The target is an NBR1-Ig-like domain-containing protein from Thermomonosporaceae, or possibly one domain of it. Its site combines several strands with neighboring loops, and the binder is a 124-residue nanobody.

Target sequence: MRASNPPAAPPRHRGDAATFIADITLPDCTRVGTGKTVTKVWRLKNSGKVPWEGYSLRRIDVPQRADQCQTISDVPIDDTRPGKMVDIRTDITTPRKPGLCYVRFKMVDASGKVAFPGSRPVNFQIIVQ

Starting nanobody: QVQLVESGGGLVQAGDSLRLACAASGIPLRYLSVGWFRQAPGKEREYIARILNDDGSTYYADSVKGRYTISRDNAKNTAYLQMNSLKPEDTANYYCAAEPNSDGLESEDDYLYWGQGTQVTVSS

Structure prediction before any mutation:
């Protein structure tokens, strides 16, 4: 159990909140071959009071170096009303070189601004081999 | 499933030494930077030390600098915190944490994986 730090930065929109539910595919440290394309699916819940419209997961590990897994830069999030869950999908292409892909994303609103500046990024981890 | 399991805590006297271990499973430790945090009763969790995955550099909070040494043994998939010259003020639950990058790492929010903690009690 951890004691609370001072309050994290508030959500950009008052009442907005997100809860990570599950890695539907590719649990942390899944092993994938070099030069493969696989699909990552995250499940999140809109646990706040703000509808998500035009939101995306924006990759923050940029520029995409050749020895990292490749993705699109902004992964669209289907419109999601408060209380509802959403599955967010992106293709990951593994590099030719073995290693760890650790890639992080922040949720951005329709204007491209970070919605939850005080939250941990959503991520994936793949061991490429 | 990545897991971190701390061990080595216990009751010791002021001036004693103690070595904590953080055993990792599910990922080779060489991919991870490791941090140690502690939480004394009624206080916030505090950063104390880290060792970086890229070059093995070590860093320490001022409160423990000179008394604590962080290290790791990648062959045993285990990180260590050597604590010397222990004081009653060092009494806390000690947590290891791990992150696959080397940036920042002084905030608990910088770490992806966490152990459950091991209690260290230093009596006067």
């Amino acid at each position: 159990m951890r004691a609370s730090n001072p309050p994290a930065a508030p959500p950009r929109h008052r009442g907005d909140a997100a809860t990570f539910i599950a890695d539907i595919t590719l649990p942390d440290c899944t092993r994938v071959g070099t030069g493969k394309t696989v699909t990552k699916v995250w499940r999140l819940k809109n646990s706040g009071k703000v509808p998500w419209e035009g939101y995306s997961l924006r990759r923050i590990d940029v520029p995409q170096r050749a020895d990292q897994c490749q993705t699109i830069s902004d992964v669209p999030i289907d419109d999601t009303r408060p209380g509802k869950m959403v599955d967010i999908r992106t293709d990951i292409t593994t590099p030719r070189k073995p290693g760890l892909c650790y890639v992080r994303f922040k949720m951005v609103d329709a204007s491209g601004k970070v919605a939850f500046p005080g939250s941990r990024p959503v991520n994936f981890q793949i061991i490429v081999q | 499933q990545v897991q971190l399991v701390e061990s080595g805590g216990g009751l010791v006297q002021a001036g004693d030494s103690l070595r904590l271990a953080c055993a990792a499973s599910g990922i080779p430790l060489r991919y991870l930077s490791v941090g140690w945090f502690r939480q004394a009763p009624g206080k916030e969790r505090e950063y104390i030390a880290r060792i970086l995955n890229d070059d093995g550099s070590t860093y320490y909070a001022d409160s423990v600098k000179g008394r604590y040494t962080i290290s790791r043994d990648n062959a045993k998939n285990t990180a260590y915190l050597q604590m010397n010259s222990l004081k009653p003020e060092d009494t806390a639950n000690y947590y290891c944490a791990a992150e696959p990058n080397s940036d920042g790492l002084e905030s608990e929010d910088d770490y992806l994986y966490w152990g459950q903690g091991t209690q260290v009690t230093v009596s006067s």

Numbering runs sequentially along each chain, with no antibody scheme. The site includes target R31, G99, L100, Y102, R104, N123, Q125 and I127 on strands, and N5, P27, D28, C29 and R120 in loops. All structures and effects on binding are computed estimates, not measurements. The starting nanobody has no reliable modelled placement on the target. Each step modifies the parent sequence, meaning the best design so far.

Step 1. The D110E+L112Y variant, in CDR3, is a keeper, predicted to bind the target far better. The nanobody now takes a defined position, with its Y112 hydrogen-bonding to target D28 and resting against D28 and N123. Binder E110 makes no lasting contact. Tyrosine adds a ring and a hydroxyl suited to this polar patch, though neither swap is tested alone. The variant becomes the parent sequence.

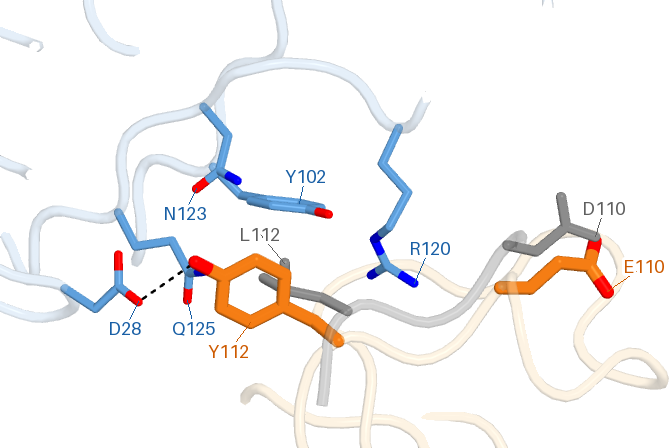
D110E+L112Y near target D28, Y102 and N123, with old side chains gray, new ones orange and target residues blue. In every panel, a dashed line is a polar contact in that particular model; the text follows the consensus of the predictions, so the two can differ.

Step 2. As a variant of the parent sequence, N101Q+E106Y is predicted to be about equally effective. In CDR3, N101 grazes target Y102 and R104, while the longer glutamine grazes only Y102. Binder position 106 has no consistent partner either way. Little changes at the interface, and the parent stays.

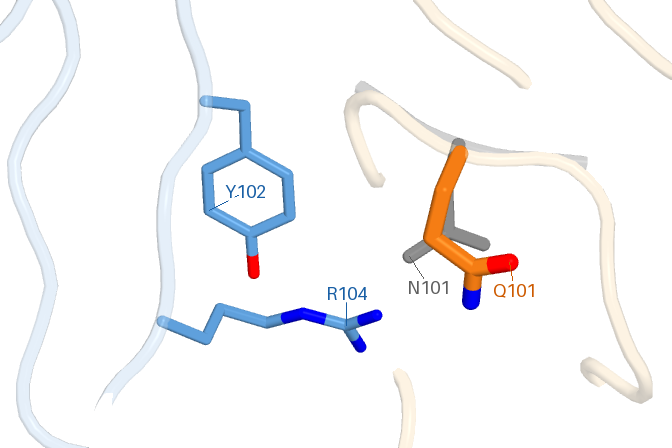
N101Q beside target Y102 and R104.

Step 3. With Y31M+Y112L, the binder is expected to grip far worse. In the parent, Y31 of CDR1 lies against target G99 and L100, and binder Y112 bonds to target D28. The variant lacks both rings and that hydrogen-bonding hydroxyl, cannot be placed reliably, and is dropped.

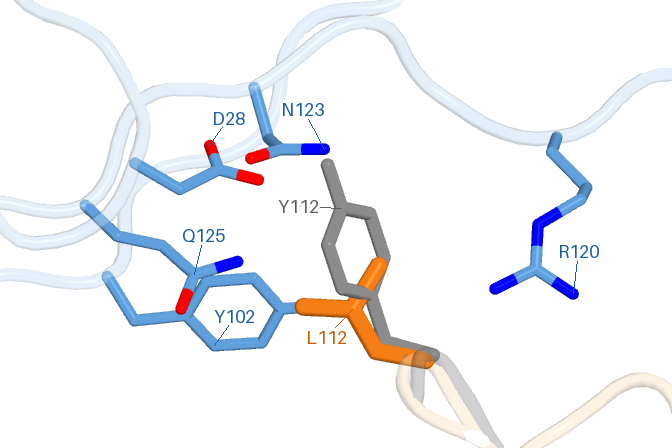
Y112L near target D28 and N123.

Step 4. Benchmarked against the parent sequence, G26T+I27P ranks far lower for predicted binding and is discarded. In CDR1, G26 skims target C29, R31 and I127, while binder I27 nestles against target C29 and L100. No clear binding mode survives. Losing glycine and adding proline both restrict the backbone, which may pull the loop off this hydrophobic patch.

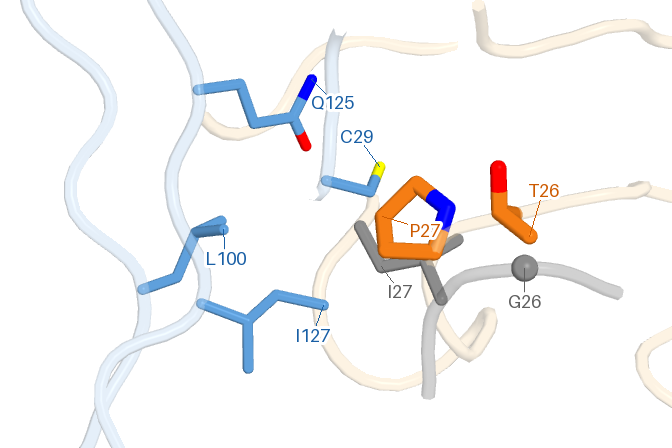
G26T+I27P near target C29, L100 and I127.

Step 5. For I27V+Y112W, the modelled interface binds far worse, so the parent stays. Placement becomes uncertain. Valine has less reach toward target C29 and L100, and tryptophan is bulkier than tyrosine, with no hydroxyl to offer target D28. Either seemingly conservative swap could be responsible.

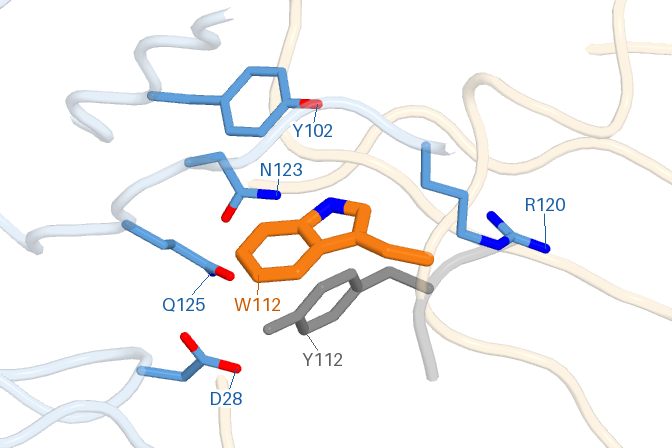
Y112W near target D28, Y102 and N123.

Step 6. The E99I+P100S variant is a drop, predicted to bind far worse. In the parent's CDR3, E99 hydrogen-bonds to target Y102 and leans on it, while binder P100 sits against target L100 and Y102. Isoleucine's side chain cannot hydrogen-bond, and serine lacks proline's rigid, nonpolar ring, which may be why no settled complex emerges.

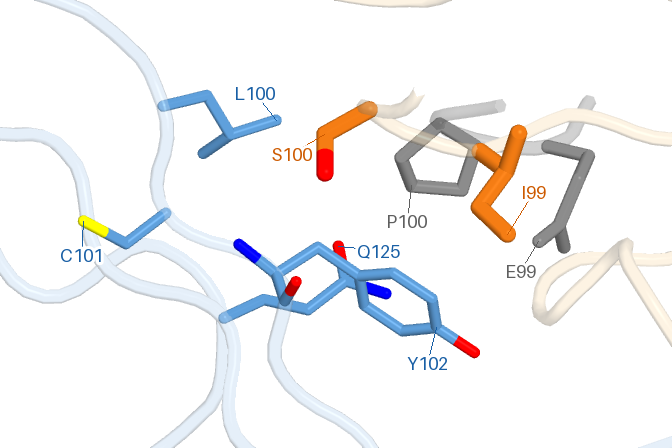
E99I+P100S beside target L100 and Y102.

Step 7. As a variant of the parent sequence, E99D+Y112L is a far weaker predicted binder and is set aside. Aspartate shortens the side chain that reaches target Y102, and leucine cannot reproduce tyrosine's bond to target D28. The binder's position is unresolved, as in both earlier sequences carrying L112.

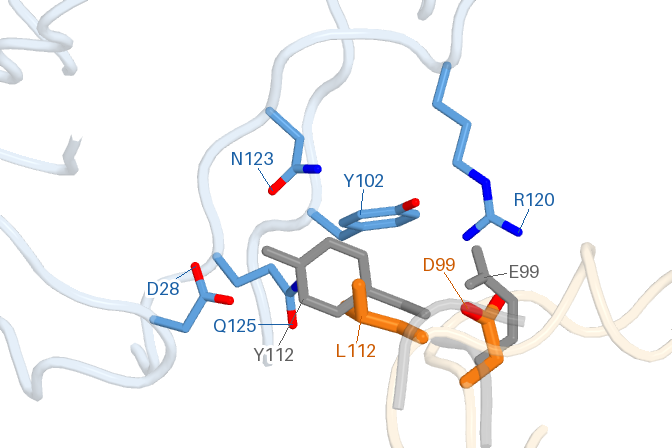
E99D+Y112L near target D28, Y102 and N123.

Step 8. With Y31L+Y112D, the computed grip is far worse, and the parent stays. No dependable arrangement is found. Leucine replaces the broad ring over target G99 and L100, while aspartate would bring a negative charge near target D28, plausibly repelling it.

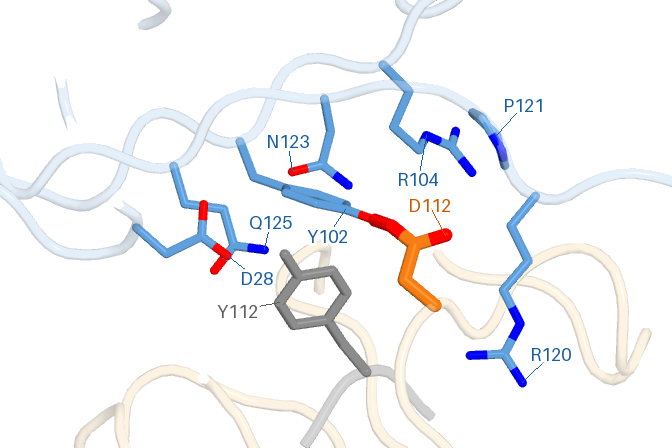
Y112D near target D28, R120 and N123.

Step 9. Against the parent sequence, G26T+Y111Q ranks far lower for predicted binding and is dropped. Binder G26 only brushes the target, and Y111 in CDR3 makes a backbone hydrogen bond to target R120, which glutamine could in principle keep. These contacts do not explain why the variant loses its defined position.

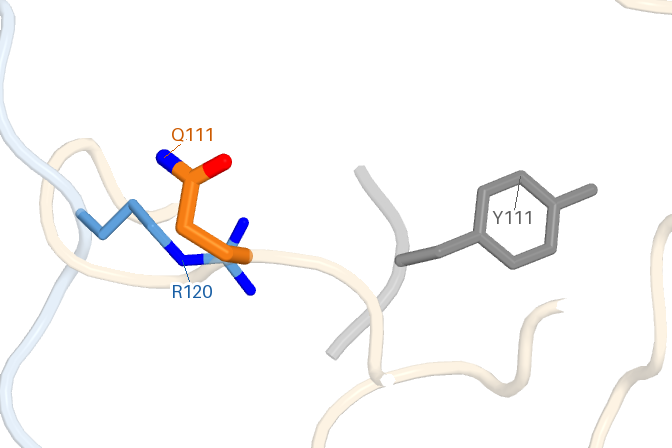
Y111Q beside target R120.

Step 10. For P100H+Y113M, the interface is predicted to bind far worse, and neither swap is kept. In the parent's CDR3, Y113 lies against target Q125 and hydrogen-bonds to it, a role methionine is poorly equipped for. Histidine also replaces the compact proline against target L100 and Y102. The variant has no convincing placement.

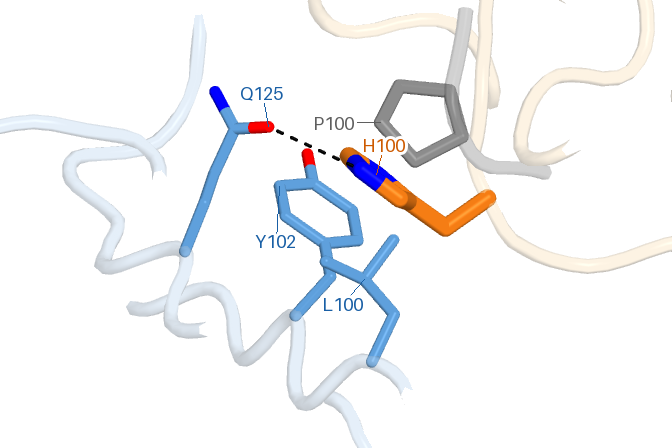
P100H near target L100, Y102 and Q125.

Step 11. The G26L+E106F variant is a drop, predicted to bind worse. Binder L26 still grazes target C29 and I127 but no longer R31, and binder F106 finds no steady partner, like the glutamate before it. Binder Y112 gains a hydrogen bond to target N123 but stops resting against D28, and binder W114 meets target R2. The shifted fit may cost more than the new contacts return.

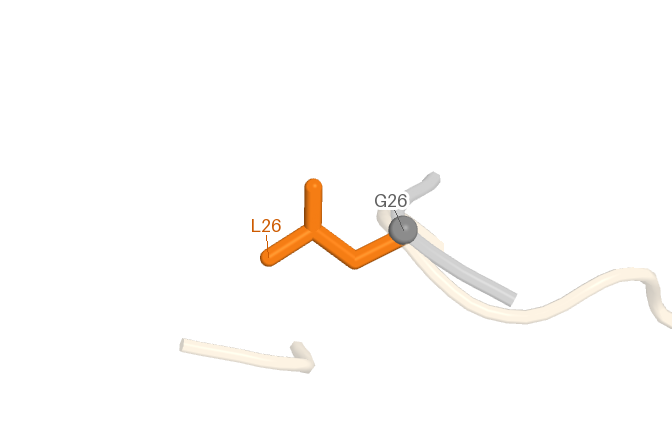
G26L, with no target residue close enough to draw.

Step 12. As a variant of the parent sequence, S107A+Y113D is computed to be far weaker and is discarded. Its position on the target is uncertain. S107 in CDR3 has no lasting contact to lose, so removing the ring from target Q125 is the likelier cause, though it is not isolated.

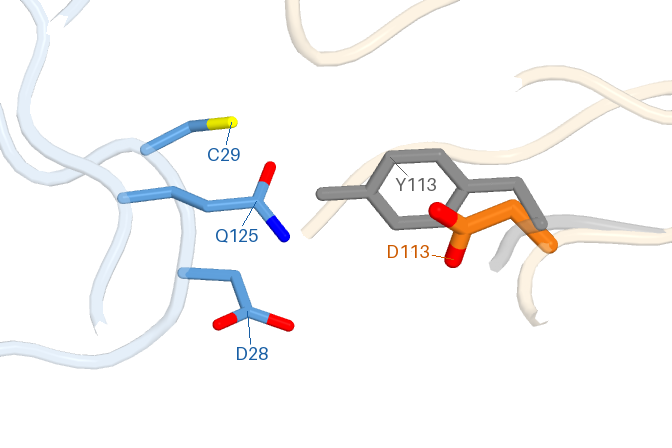
Y113D near target D28, C29 and Q125.

Step 13. With E99D+N101T, the binder is predicted to grip better. Binder D99 gives up glutamate's hydrogen bond and contact with target Y102, but binder T101 now sits against that ring, which asparagine only grazed. Binder Y112 also gains contact with target Y102 and Q125 and a hydrogen bond to N123. Threonine's methyl group may suit the aromatic surface, and the shorter aspartate may leave room for binder Y112. Both swaps enter the parent sequence.

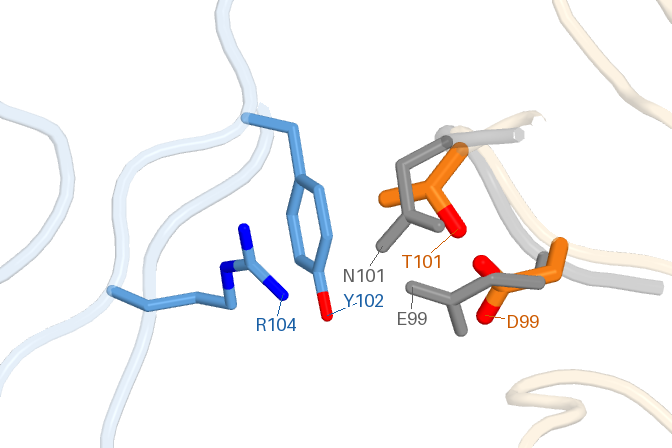
E99D+N101T beside target Y102 and R104.

Step 14. Benchmarked against the new parent sequence, T101L+Y112L ranks far lower for predicted binding and is dropped. No clear complex forms in the model. One leucine replaces the small threonine on target Y102, and the other removes a tyrosine that bonds to target D28 and N123 while also touching Y102 and Q125.

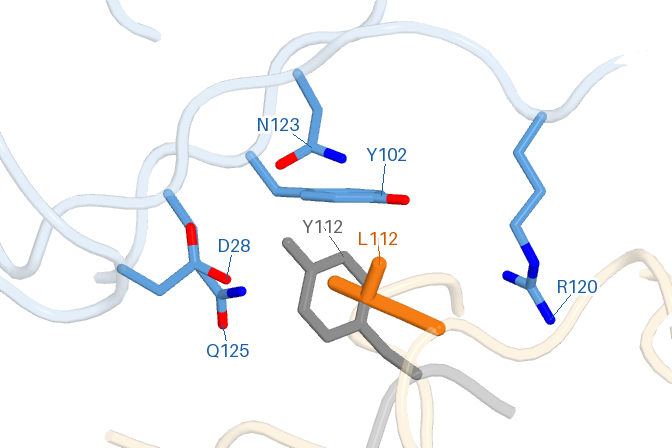
Y112L near target D28, Y102, N123 and Q125.

Step 15. For P28L+P100Y, the modelled interface binds far worse, so the parent stays. P28 in CDR1 only skims target R31 and I127, whereas binder P100 fits against target L100 and Y102. Removing both prolines may loosen the loops, and tyrosine may crowd that fit. Either could explain the unresolved placement.

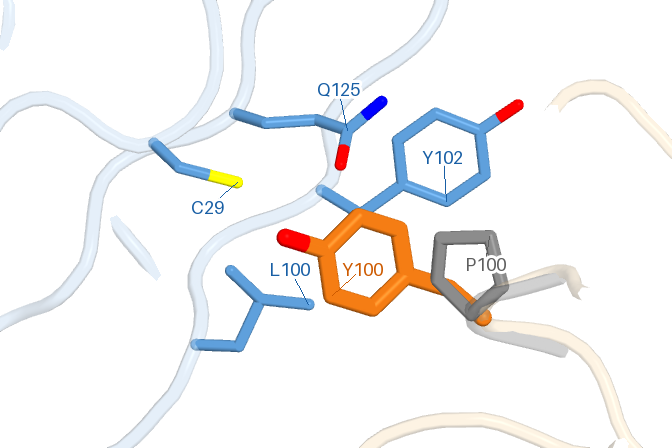
P100Y near target C29, L100 and Y102.

Step 16. The E106A+Y113S variant is a drop, expected to bind far worse. Binder E106 has no regular partner, while serine is probably too small to cover target Q125 as tyrosine does. As with the other pairs replacing binder Y113, no reliable binding mode remains.

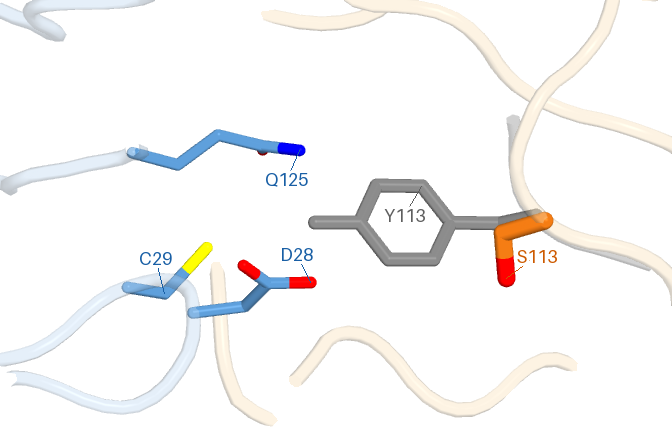
Y113S near target D28, C29 and Q125.

Step 17. As a variant of the parent sequence, R30Y+Y112L is a far weaker predicted binder and is not kept. R30 in CDR1 makes no sustained contact, so the uncertain placement more likely reflects losing the tyrosine that bonds to target D28 and N123. Y112L fares similarly with every partner swap, which supports this reading.

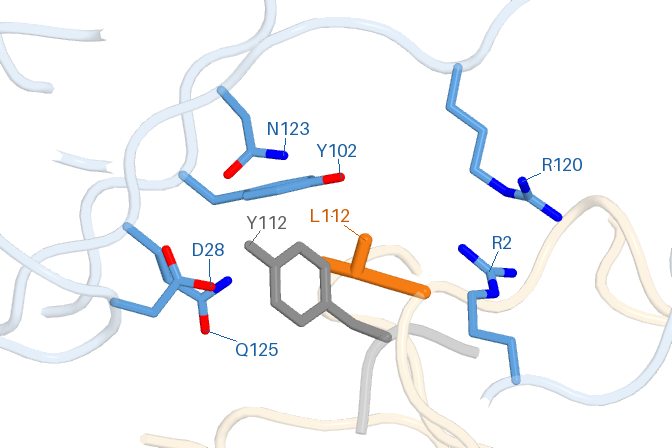
Y112L among target D28, Y102, N123 and Q125.

The best design is the one from step 13, carrying E99D+N101T+D110E+L112Y. It is predicted to bind far better than the start, with moderate confidence in the modelled interface.

Final sequence: QVQLVESGGGLVQAGDSLRLACAASGIPLRYLSVGWFRQAPGKEREYIARILNDDGSTYYADSVKGRYTISRDNAKNTAYLQMNSLKPEDTANYYCAADPTSDGLESEDEYYYWGQGTQVTVSS

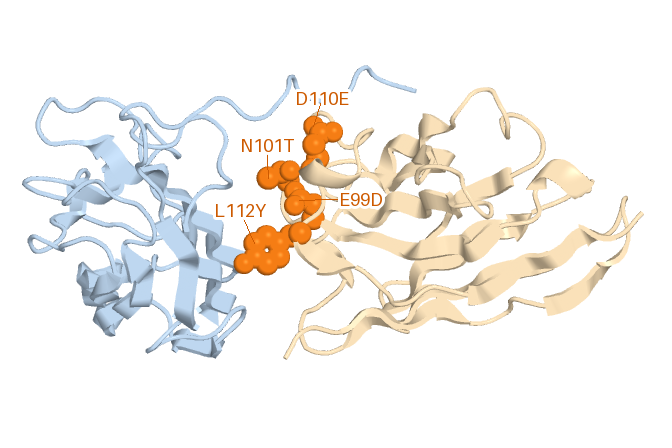
The whole final complex, with the target pale blue, the binder pale orange and side chains that differ from the start as orange spheres.

The predictions favor a binder whose CDR3 lays hydrogen-bonding rings across the polar part of the site: Y112 against target D28, Y102, N123 and Q125, and Y113 against target Q125. They favor compact residues nearby, with P100 on target L100 and Y102, and T101, paired with D99, on target Y102. Binder D109 adds a backbone hydrogen bond to target R120. Hydrophobic contact completes the interface, with binder I27 on target C29, L100 and I127, binder Y31 on target G99 and L100, and framework V2 on target C29.

Because swaps always come in pairs, individual preferences remain inferences. In the binder, the predictions disfavor leucine, tryptophan or aspartate at 112, loss of tyrosine at 31, 111 or 113, replacement of I27 or P100, and larger residues at G26. Swaps at binder 30, 106 and 107, which lack steady contacts, show no predicted benefit in the pairs tried.